# Fitting a nanobody to a mycobacterial MarR-type protein

How can a binder grip a surface where arginines lie among nonpolar patches? Burying hydrocarbon is usually favorable, but burying a charge strips away its water, a cost that polar partners must repay. This is the problem posed by our target, a MarR-type helix-turn-helix protein from Mycobacterium.

Target sequence: MGFLLAQLGHHAASLFAEQMATIELSLTQAGILRAIAAMPGSSQHALGAYLGVLPGRLVAHVDELEERGYVERRRNPGDRRLHALYLTDAGKKLMRKLSGLTRQHETQFTAGLAPEECGALRDLLVTVARHRGLRPHAHNGYGAPHVAIAAG

Starting nanobody: QVQLVESGGGLVQAGGSLRLSCAVSGRISLVDIVGWFRQAPGKEREFVAGIYWETGSTYVADSAKGRFTISRDNAKNSVYLQMDSLKPEDTALYYCAAGNLFWSPLGDEEGDYHYWGQGTQVTVSS

Backbone model:
């Protein structure tokens, strides 16, 4: 099972990355946008810890997403050196486009399965992922996404 | 296998309030988001409000902002939709739905949800 999961994971990530390129997003940036959506008002430090992304890489990605109008920084009232991160209206529209691409990717990737089999597979994968402490927005392509958080 | 059961619907006068409940049971570990959708007669089902299970963050549709509040009771595995200042256009069948967020970005579209309740009717009279 382990080799098959690794092969499927790499293949799925490669196909999805091709789709993300059509909207000029990397897998890392898609993960950042999803994490901001799930934790609006998070600092860059909290976001980096959640995603397992190195601080320098995270700053560059957030700067780019803000420049493109998808993310905004608001001043944190409790700590002026910390900014709270939020999706803009444009960022929310981009995330809906991502949702459509995600559904297309899933459909293409699982085309050999009946709908009920897709549902069962999703549920089993979520069960294993939660047992392993994986976060929904993290990928192996980010280095050590959840390991630093789970290893505690 | 996640089961969702809505309750708390009914008839209410315009300007009134209702609180909808959604009891979530089965394999709760499969649930990352819970949302409310509604469908008025002859219209498409639309998103109303949602909550991220892990973070407690909420989304509320523009039509419901300032009037509807979604919340969760962890002890009861229940999600609530508090609806205040109800209008006749809020009349609809209200559905509770649950999903996981493996690549789902916002949780504000039907395709983000994998389990659905049977719905509870809300009728707002003038």
């Amino acid at each position: 099972m382990g080799f098959l999961l690794a092969q499927l994971g790499h293949h799925a990530a490669s196909l999805f990355a091709e789709q993300m390129a059509t909207i000029e997003l990397s897998l890392t940036q898609a993960g950042i946008l999803r994490a901001i959506a799930a934790m609006p008002g998070s600092s860059q430090h909290a976001l980096g810890a959640y995603l397992g992304v190195l601080p320098g890489r995270l700053v560059a990605h957030v700067d780019e997403l803000e420049e493109r109008g998808y993310v905004e920084r608001r001043r944190n009232p409790g700590d002026r050196r910390l900014h709270a991160l939020y999706l803009t209206d444009a960022g929310k529209k981009l995330m809906r486009k991502l949702s459509g691409l995600t559904r297309q990717h899933e459909t293409q990737f699982t085309a050999g399965l009946a709908p009920e089999e897709c549902g069962a597979l999703r549920d089993l994968l979520v069960t294993v992922a939660r047992h392993r402490g994986l976060r929904p927005h993290a990928h192996n392509g980010y280095g050590a996404p959840h390991v630093a958080i789970a290893a505690g | 296998q996640v089961q969702l059961v809505e309750s708390g619907g009914g008839l209410v006068q315009a300007g009134g309030s209702l609180r909808l409940s959604c009891a979530v049971s089965g394999r709760i570990s499969l649930v990352d988001i819970v949302g409310w959708f509604r469908q008025a007669p002859g219209k498409e089902r639309e998103f109303v409000a949602g909550i991220y299970w892990e973070t407690g963050s909420t989304y509320v549709a523009d039509s419901a902002k300032g009037r509807f509040t979604i919340s969760r009771d962890n002890a009861k595995n229940s999600v609530y939709l508090q609806m205040d200042s109800l209008k006749p256009e809020d009349t609809a069948l209200y559905y509770c739905a649950a999903g996981n967020l493996f690549w789902s970005p916002l949780g504000d579209e039907e395709g983000d949800y994998h389990y659905w309740g049977q719905g509870t009717q809300v009728t707002v009279s003038s």

Nothing here comes from an assay: all structures and binding effects are model predictions. Numbering is sequential along each chain rather than by an antibody scheme. Each mutant is built on and compared with the reference, the best design so far. Residues belong to the nanobody unless assigned to the target.

## p.Thr55Leu/p.His114Trp

Is p.Thr55Leu/p.His114Trp good or bad for binding? Neither, by prediction, so the reference stays. In CDR2, Leu55 keeps threonine's contact with target Met39 but cannot make its hydrogen bond to the backbone of target Ala38. In CDR3, Trp114 rests on target Arg122 as histidine does. The lost bond seems dispensable or offset.

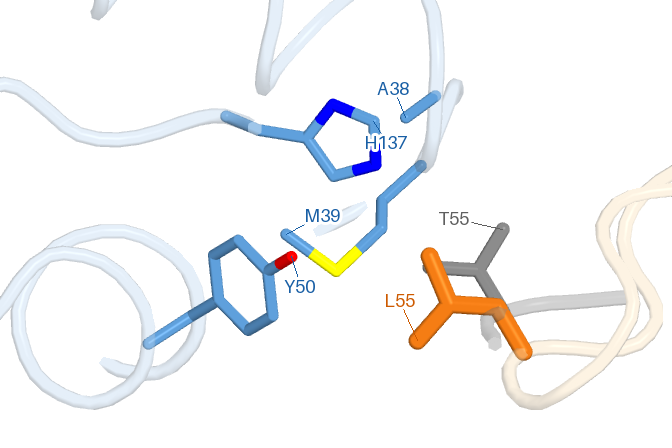
The p.Thr55Leu replacement near target Ala38 and Met39, with the old side chain gray, the new one orange and target residues blue. Each close-up shows one of several predicted models, with close polar atoms joined by dashes; the text counts only contacts that most of the models share.

## p.Pro105Gln/p.Leu106Glu

What is the expected outcome of p.Pro105Gln/p.Leu106Glu? Binding is likely impaired. In the reference's CDR3, Pro105 touches target Met95 and Ser99, while Leu106 lies against target Lys92, Met95 and Arg96. The mutant cannot be placed reliably, so lost nonpolar packing is only a plausible explanation.

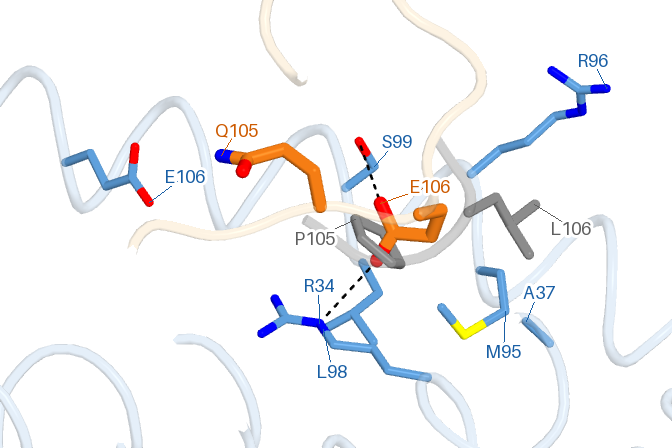
The p.Pro105Gln/p.Leu106Glu replacements near target Met95, Arg96 and Ser99.

## p.Leu101Ala/p.Ser104Trp

Does p.Leu101Ala/p.Ser104Trp gain or lose affinity? It gains predicted affinity and becomes the reference. Ser104 offers only a backbone hydrogen bond to target Arg34, whereas Trp104 nestles against target Phe16, Ala30, Arg34 and Leu98, its backbone bonding to target Ser99. Ala101 still touches target Pro136 but loses a backbone bond to target Arg34. Filling a largely nonpolar pocket probably helps, although the two replacements are not tested separately.

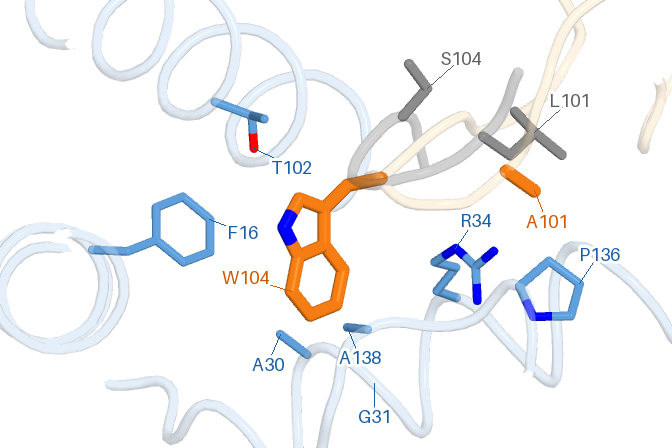
The p.Leu101Ala/p.Ser104Trp replacements near target Phe16, Ala30, Arg34 and Pro136.

## p.Asp32Glu/p.Asp108Glu

Is p.Asp32Glu/p.Asp108Glu a stronger binder than the reference? No, it is modelled as weaker. In CDR1, Glu32 trades aspartate's salt bridge with target Arg130 for contacts with target Pro136 and His137. Glu108 keeps its bridge to target Arg96, but neighboring Glu109 loses those to target Arg96 and Arg103. Preserving charge need not preserve geometry.

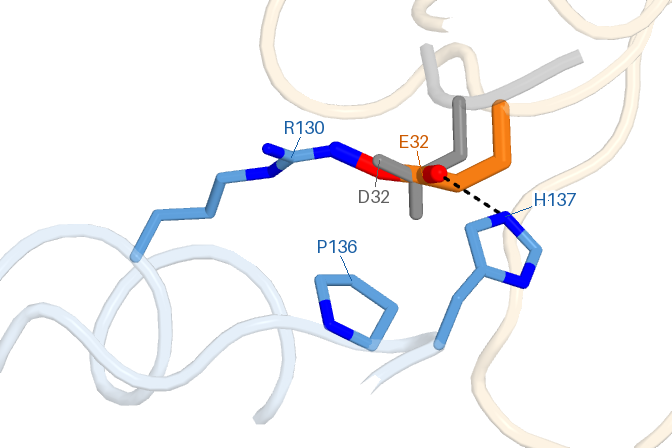
The p.Asp32Glu replacement near target Arg130, Pro136 and His137.

## p.Asp32Thr/p.His114Tyr

Is p.Asp32Thr/p.His114Tyr good or bad for binding? Bad, the model predicts. Neutral Thr32 touches target Pro136 but cannot replace the salt bridge to target Arg130. Tyr114 only grazes target Arg122, where histidine packs, and Trp104 loses contact with target Ala30. Any of these losses could contribute.

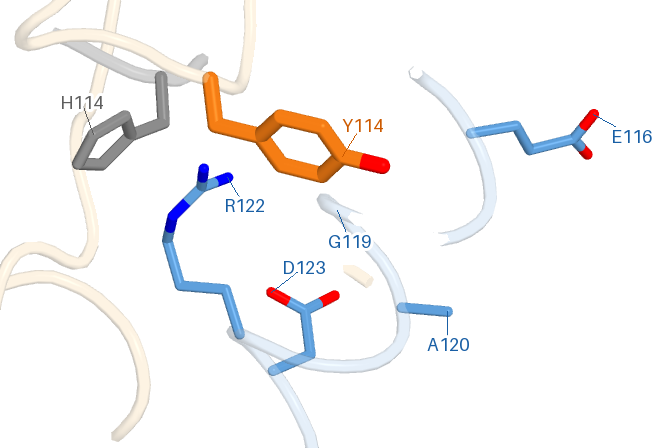
The p.His114Tyr replacement near target Arg122 and Asp123.

## p.Pro105Gly/p.His114Tyr

How should p.Pro105Gly/p.His114Tyr compare with the reference? Binding is likely improved, and both replacements are kept. Pro105 merely leans on target Arg34, while Gly105 hydrogen-bonds to it through the backbone, perhaps because the loop can bend more freely. Tyr52 also gains a bond to that arginine, and Tyr114 preserves the packing on target Arg122. Since Tyr114 appears in both a weaker and a stronger predicted binder, its partner replacement seems to matter.

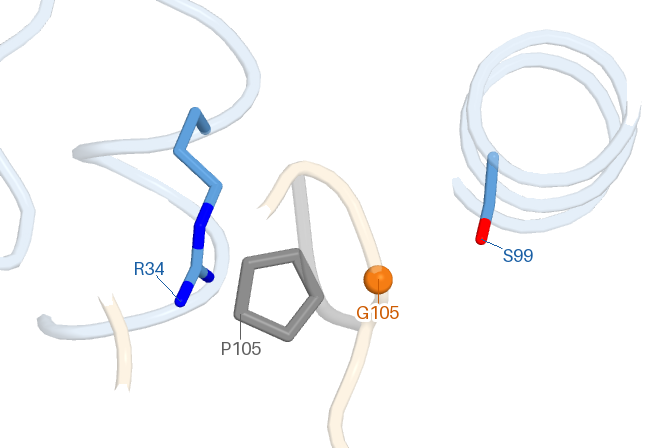
The p.Pro105Gly replacement near target Arg34 and Ser99.

## p.Ala101Ile/p.Asp108Asn

Does p.Ala101Ile/p.Asp108Asn gain or lose affinity? It loses a great deal of predicted affinity. Ile101 extends from target Pro136 to His137 but forfeits the backbone bond to target Arg34 that alanine makes in this reference. Uncharged Asn108 abandons the salt bridge with target Arg96, and Leu106 slips off target Lys92 and Arg96. The loop appears to loosen at two points.

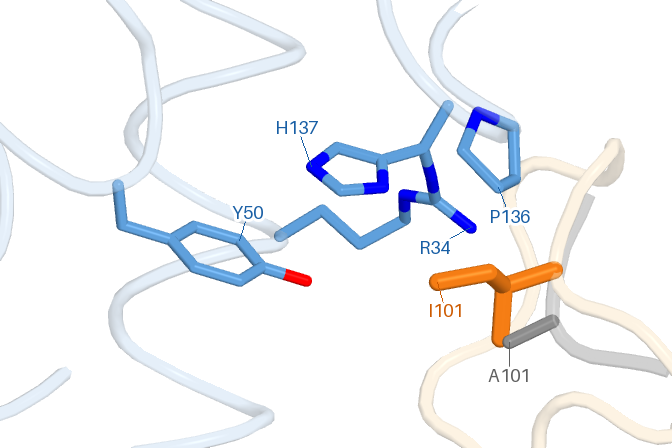
The p.Ala101Ile replacement near target Arg34, Pro136 and His137.

## p.Ser29His/p.Glu54Trp

Is p.Ser29His/p.Glu54Trp a stronger binder? No, it is computed to be about equivalent, and is not kept. In CDR1, His29 retains the backbone bond to target Arg130 and adds packing and a hydrogen bond with target Thr127. In CDR2, Trp54 gives up a salt bridge to target Arg130 and scarcely reaches the surface. Gain and loss may cancel.

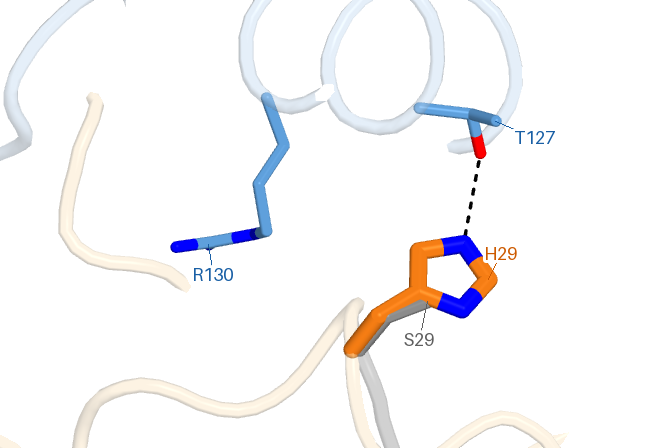
The p.Ser29His replacement near target Thr127 and Arg130.

## p.Tyr52Arg/p.Ala101Asp

Is p.Tyr52Arg/p.Ala101Asp good or bad for binding? Neither, in the model, and the reference stands. Arg52 replaces tyrosine's hydrogen bond to target Arg34 with a nearby positive charge. Asp101 adds a salt bridge to the same arginine while keeping the backbone bond. Attraction plausibly balances repulsion.

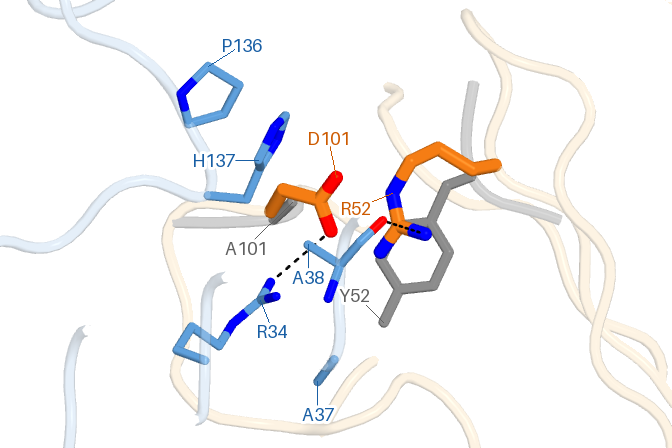
The p.Tyr52Arg/p.Ala101Asp replacements near target Arg34, Ala38 and Pro136.

## p.Asp112Asn/p.Tyr115Phe

What outcome is expected for p.Asp112Asn/p.Tyr115Phe? Binding is likely much impaired. Late in CDR3, Asn112 reduces a salt bridge with target Arg103 to a hydrogen bond, and Phe115 lacks the hydroxyl that bonds to target Asp123. Both nearly preserve shape, which suggests that the charge, the hydroxyl or both matter.

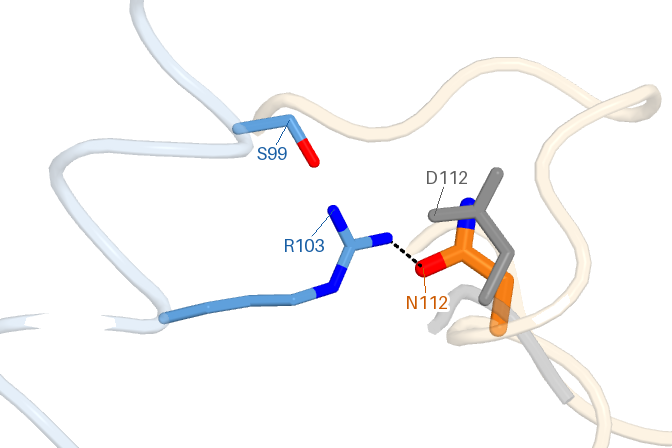
The p.Asp112Asn replacement near target Ser99 and Arg103.

## p.Asp32Glu/p.Gly105Glu

Does p.Asp32Glu/p.Gly105Glu gain or lose affinity? Predicted affinity falls sharply. Yet Glu32 keeps the bridge to target Arg130 this time, and Glu105 adds one to target Arg103 while retaining its backbone bond. These contacts do not explain the fall, though lost packing on target Ala129, Pro136 and His137 hints at displaced loops.

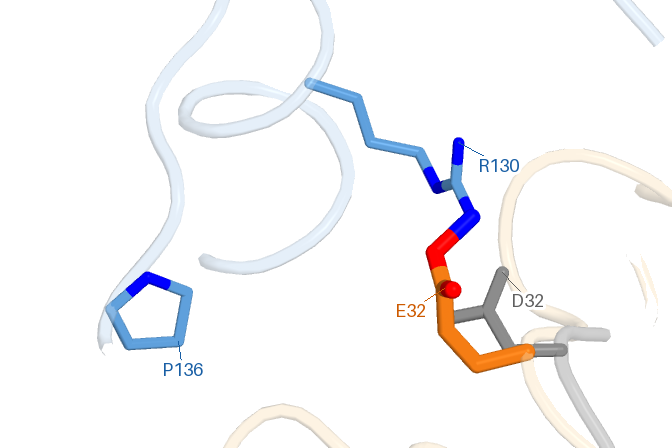
The p.Asp32Glu replacement near target Arg130 and Pro136.

## p.Tyr114Phe/p.Tyr115Arg

Is p.Tyr114Phe/p.Tyr115Arg a stronger binder? No, it is predicted to be far weaker. In the reference, Tyr114 rests on target Arg122 and Tyr115 bonds to target Asp123. An arginine might pair with that aspartate or be repelled by the adjacent arginine, but the mutant's position is too uncertain to tell.

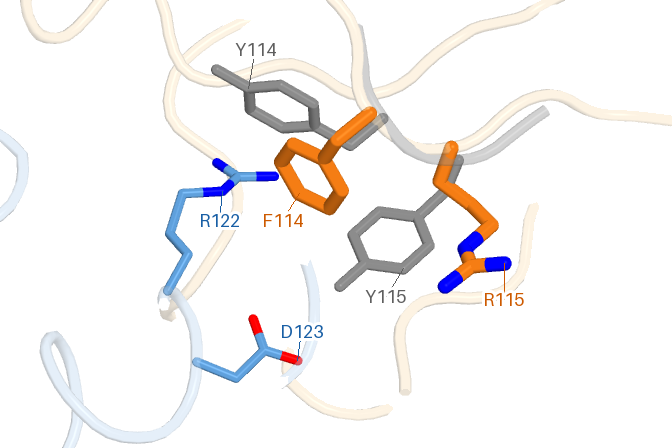
The p.Tyr114Phe/p.Tyr115Arg replacements near target Arg122 and Asp123.

## p.Glu54Asp/p.Trp104Arg

Is p.Glu54Asp/p.Trp104Arg good or bad for binding? Very bad, by prediction. Arg104 touches target Thr102 and pairs with target Glu106, but deserts the pocket around target Phe16, Ala30 and Leu98. The shorter Asp54 loses the bridge to target Arg130. Because the Trp54 mutant tolerates losing that bridge, the vacated pocket is the likelier cause.

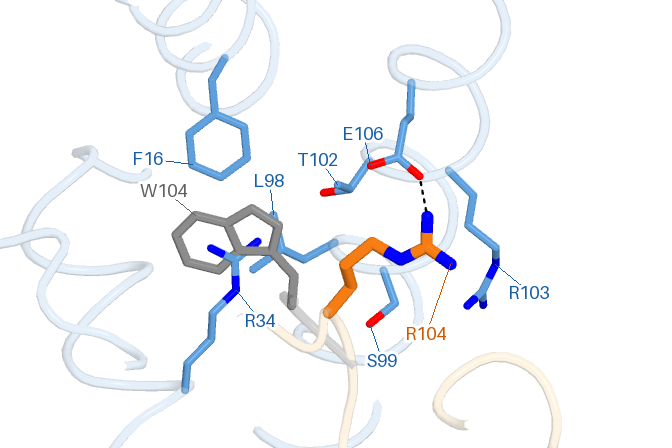
The p.Trp104Arg replacement near target Phe16, Leu98, Thr102 and Glu106.

## p.Arg27Asn/p.Leu30Tyr

How should p.Arg27Asn/p.Leu30Tyr compare with the reference? Binding is likely impaired. In CDR1, Asn27 loses arginine's hydrogen bond to target Thr127. Tyr30 keeps leucine's packing on target Asp123 and Val126, and adds bonds to target Thr127 and the Asp123 backbone. With Phe102 also leaving target Leu134, the contacts are mixed and offer no clear explanation.

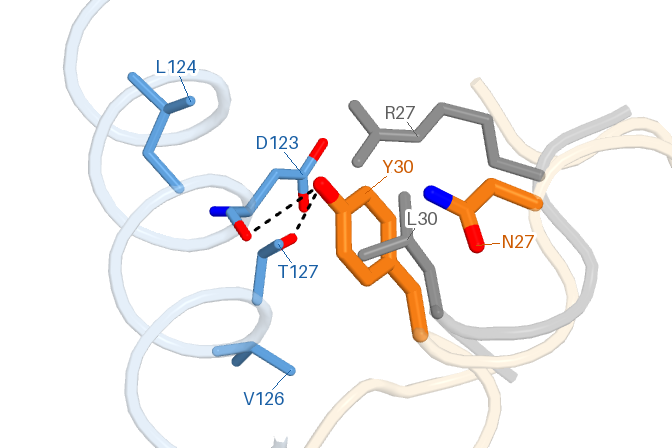
The p.Arg27Asn/p.Leu30Tyr replacements near target Asp123, Val126 and Thr127.

## p.Trp103Gly/p.Leu106Ile

Does p.Trp103Gly/p.Leu106Ile gain or lose affinity? It gains in the model and becomes the reference. Gly103 sheds tryptophan's contacts with target Ser99, Thr102, Arg103 and Glu106, keeping only the backbone bond to target Arg34. Ile106 adds target Ala37 to leucine's contacts, and Trp104 now packs against target Ser99. Removing one bulky ring may let its neighbor settle, though isoleucine could equally be responsible.

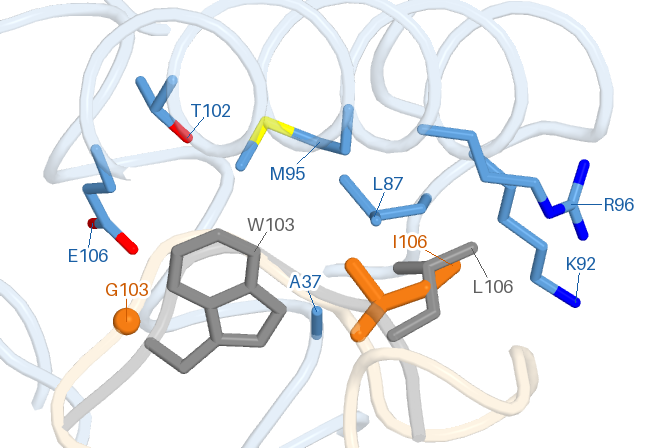
The p.Trp103Gly/p.Leu106Ile replacements near target Ala37, Met95, Arg96 and Thr102.

## p.Glu54Leu/p.Gly105Lys

Is p.Glu54Leu/p.Gly105Lys a stronger binder? No, it is modelled as much weaker. Glu54 has no stable contact in this reference, and Leu54 only brushes target Arg130. Lys105 keeps the backbone bond, touches target Thr102 and bridges to target Glu106, while Asn100 and Phe102 lose packing elsewhere. Both charges at position 105 now accompany steep predicted losses, suggesting that the loop needs glycine's small size or flexibility.

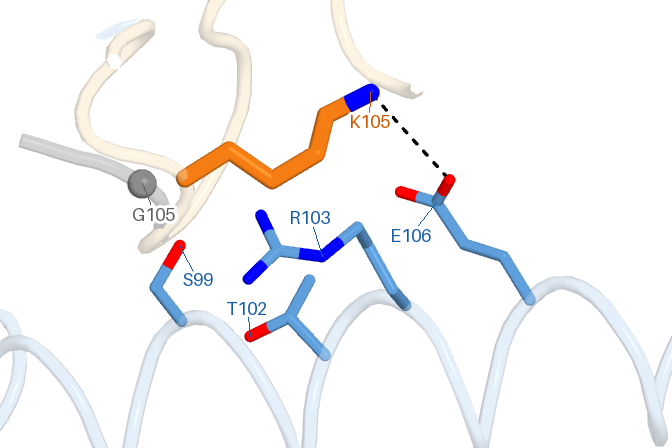
The p.Gly105Lys replacement near target Thr102, Arg103 and Glu106.

## p.Glu54Asp/p.Phe102Lys

Is p.Glu54Asp/p.Phe102Lys good or bad for binding? Bad, as computed. In CDR3, Phe102 covers target Val126, Ala129, Leu134, Arg135 and Pro136. Lys102 packs only on the valine and proline, bonding instead to the backbone of target Leu134 and Arg135. Asp54 hardly touches the target, so the missing ring probably matters more.

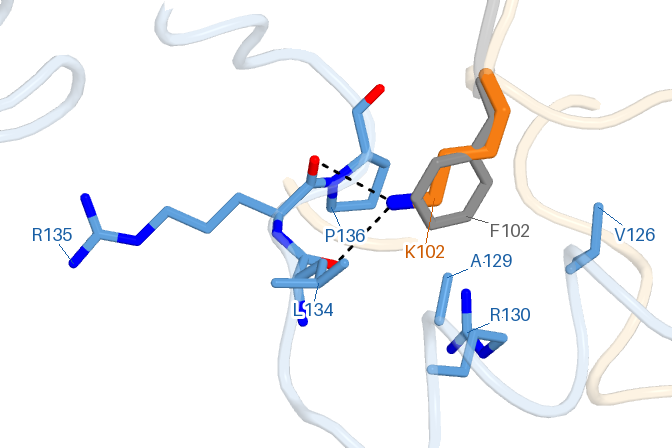
The p.Phe102Lys replacement near target Val126, Ala129, Leu134, Arg135 and Pro136.

## p.Phe102Leu/p.Tyr115Asn

What is the expected outcome of p.Phe102Leu/p.Tyr115Asn? Binding is likely impaired. Although nonpolar, Leu102 only skims target Val126 and Pro136 in the patch that phenylalanine covers. Asn115 loses the bond to target Asp123. Both side chains may simply be too short.

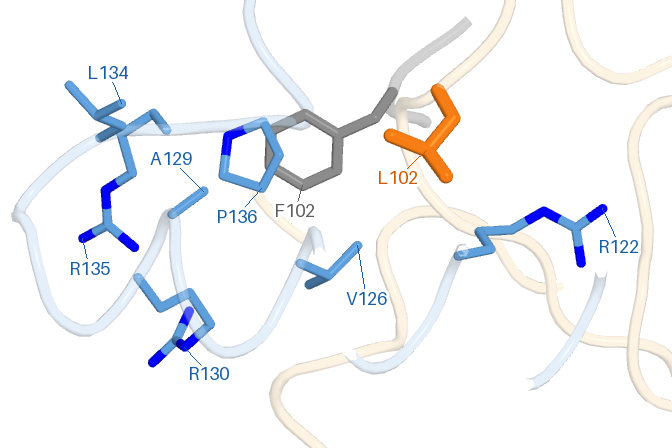
The p.Phe102Leu replacement near target Val126, Leu134 and Pro136.

## What does this target want from a binder?

The best design carries p.Leu101Ala/p.Trp103Gly/p.Ser104Trp/p.Pro105Gly/p.Leu106Ile/p.His114Tyr. Its predicted binding is far better than that of the starting nanobody, and its interface is modelled with confidence.

Best sequence: QVQLVESGGGLVQAGGSLRLSCAVSGRISLVDIVGWFRQAPGKEREFVAGIYWETGSTYVADSAKGRFTISRDNAKNSVYLQMDSLKPEDTALYYCAAGNAFGWGIGDEEGDYYYWGQGTQVTVSS

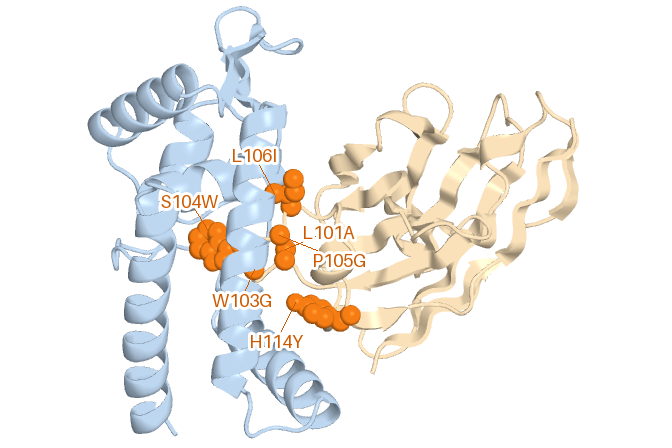
The whole final complex, with the target pale blue, the nanobody pale orange and side chains that differ from the start as orange spheres.

The predictions favor a CDR3 that alternates small residues with nonpolar anchors. Ala101, Gly103 and Gly105 offer their backbones to target Arg34. Phe102 covers the patch from target Val126 to Pro136, Trp104 fills the pocket by target Phe16 and Leu98, and Ile106 lies against target Met95.

Around this core, they favor acids facing the target's arginines: Asp32 at Arg130, Asp108 at Arg96, and Glu109 and Asp112 at Arg103. Tyr115 supplies a hydroxyl to target Asp123, while positions 29, 54 and 55 appear more forgiving.

Since replacements come in pairs, individual roles remain inferences. Even so, the predictions argue against charging the nonpolar anchors, putting a long side chain at position 105, altering Asp32, neutralizing Asp108 or Asp112, or replacing Tyr115.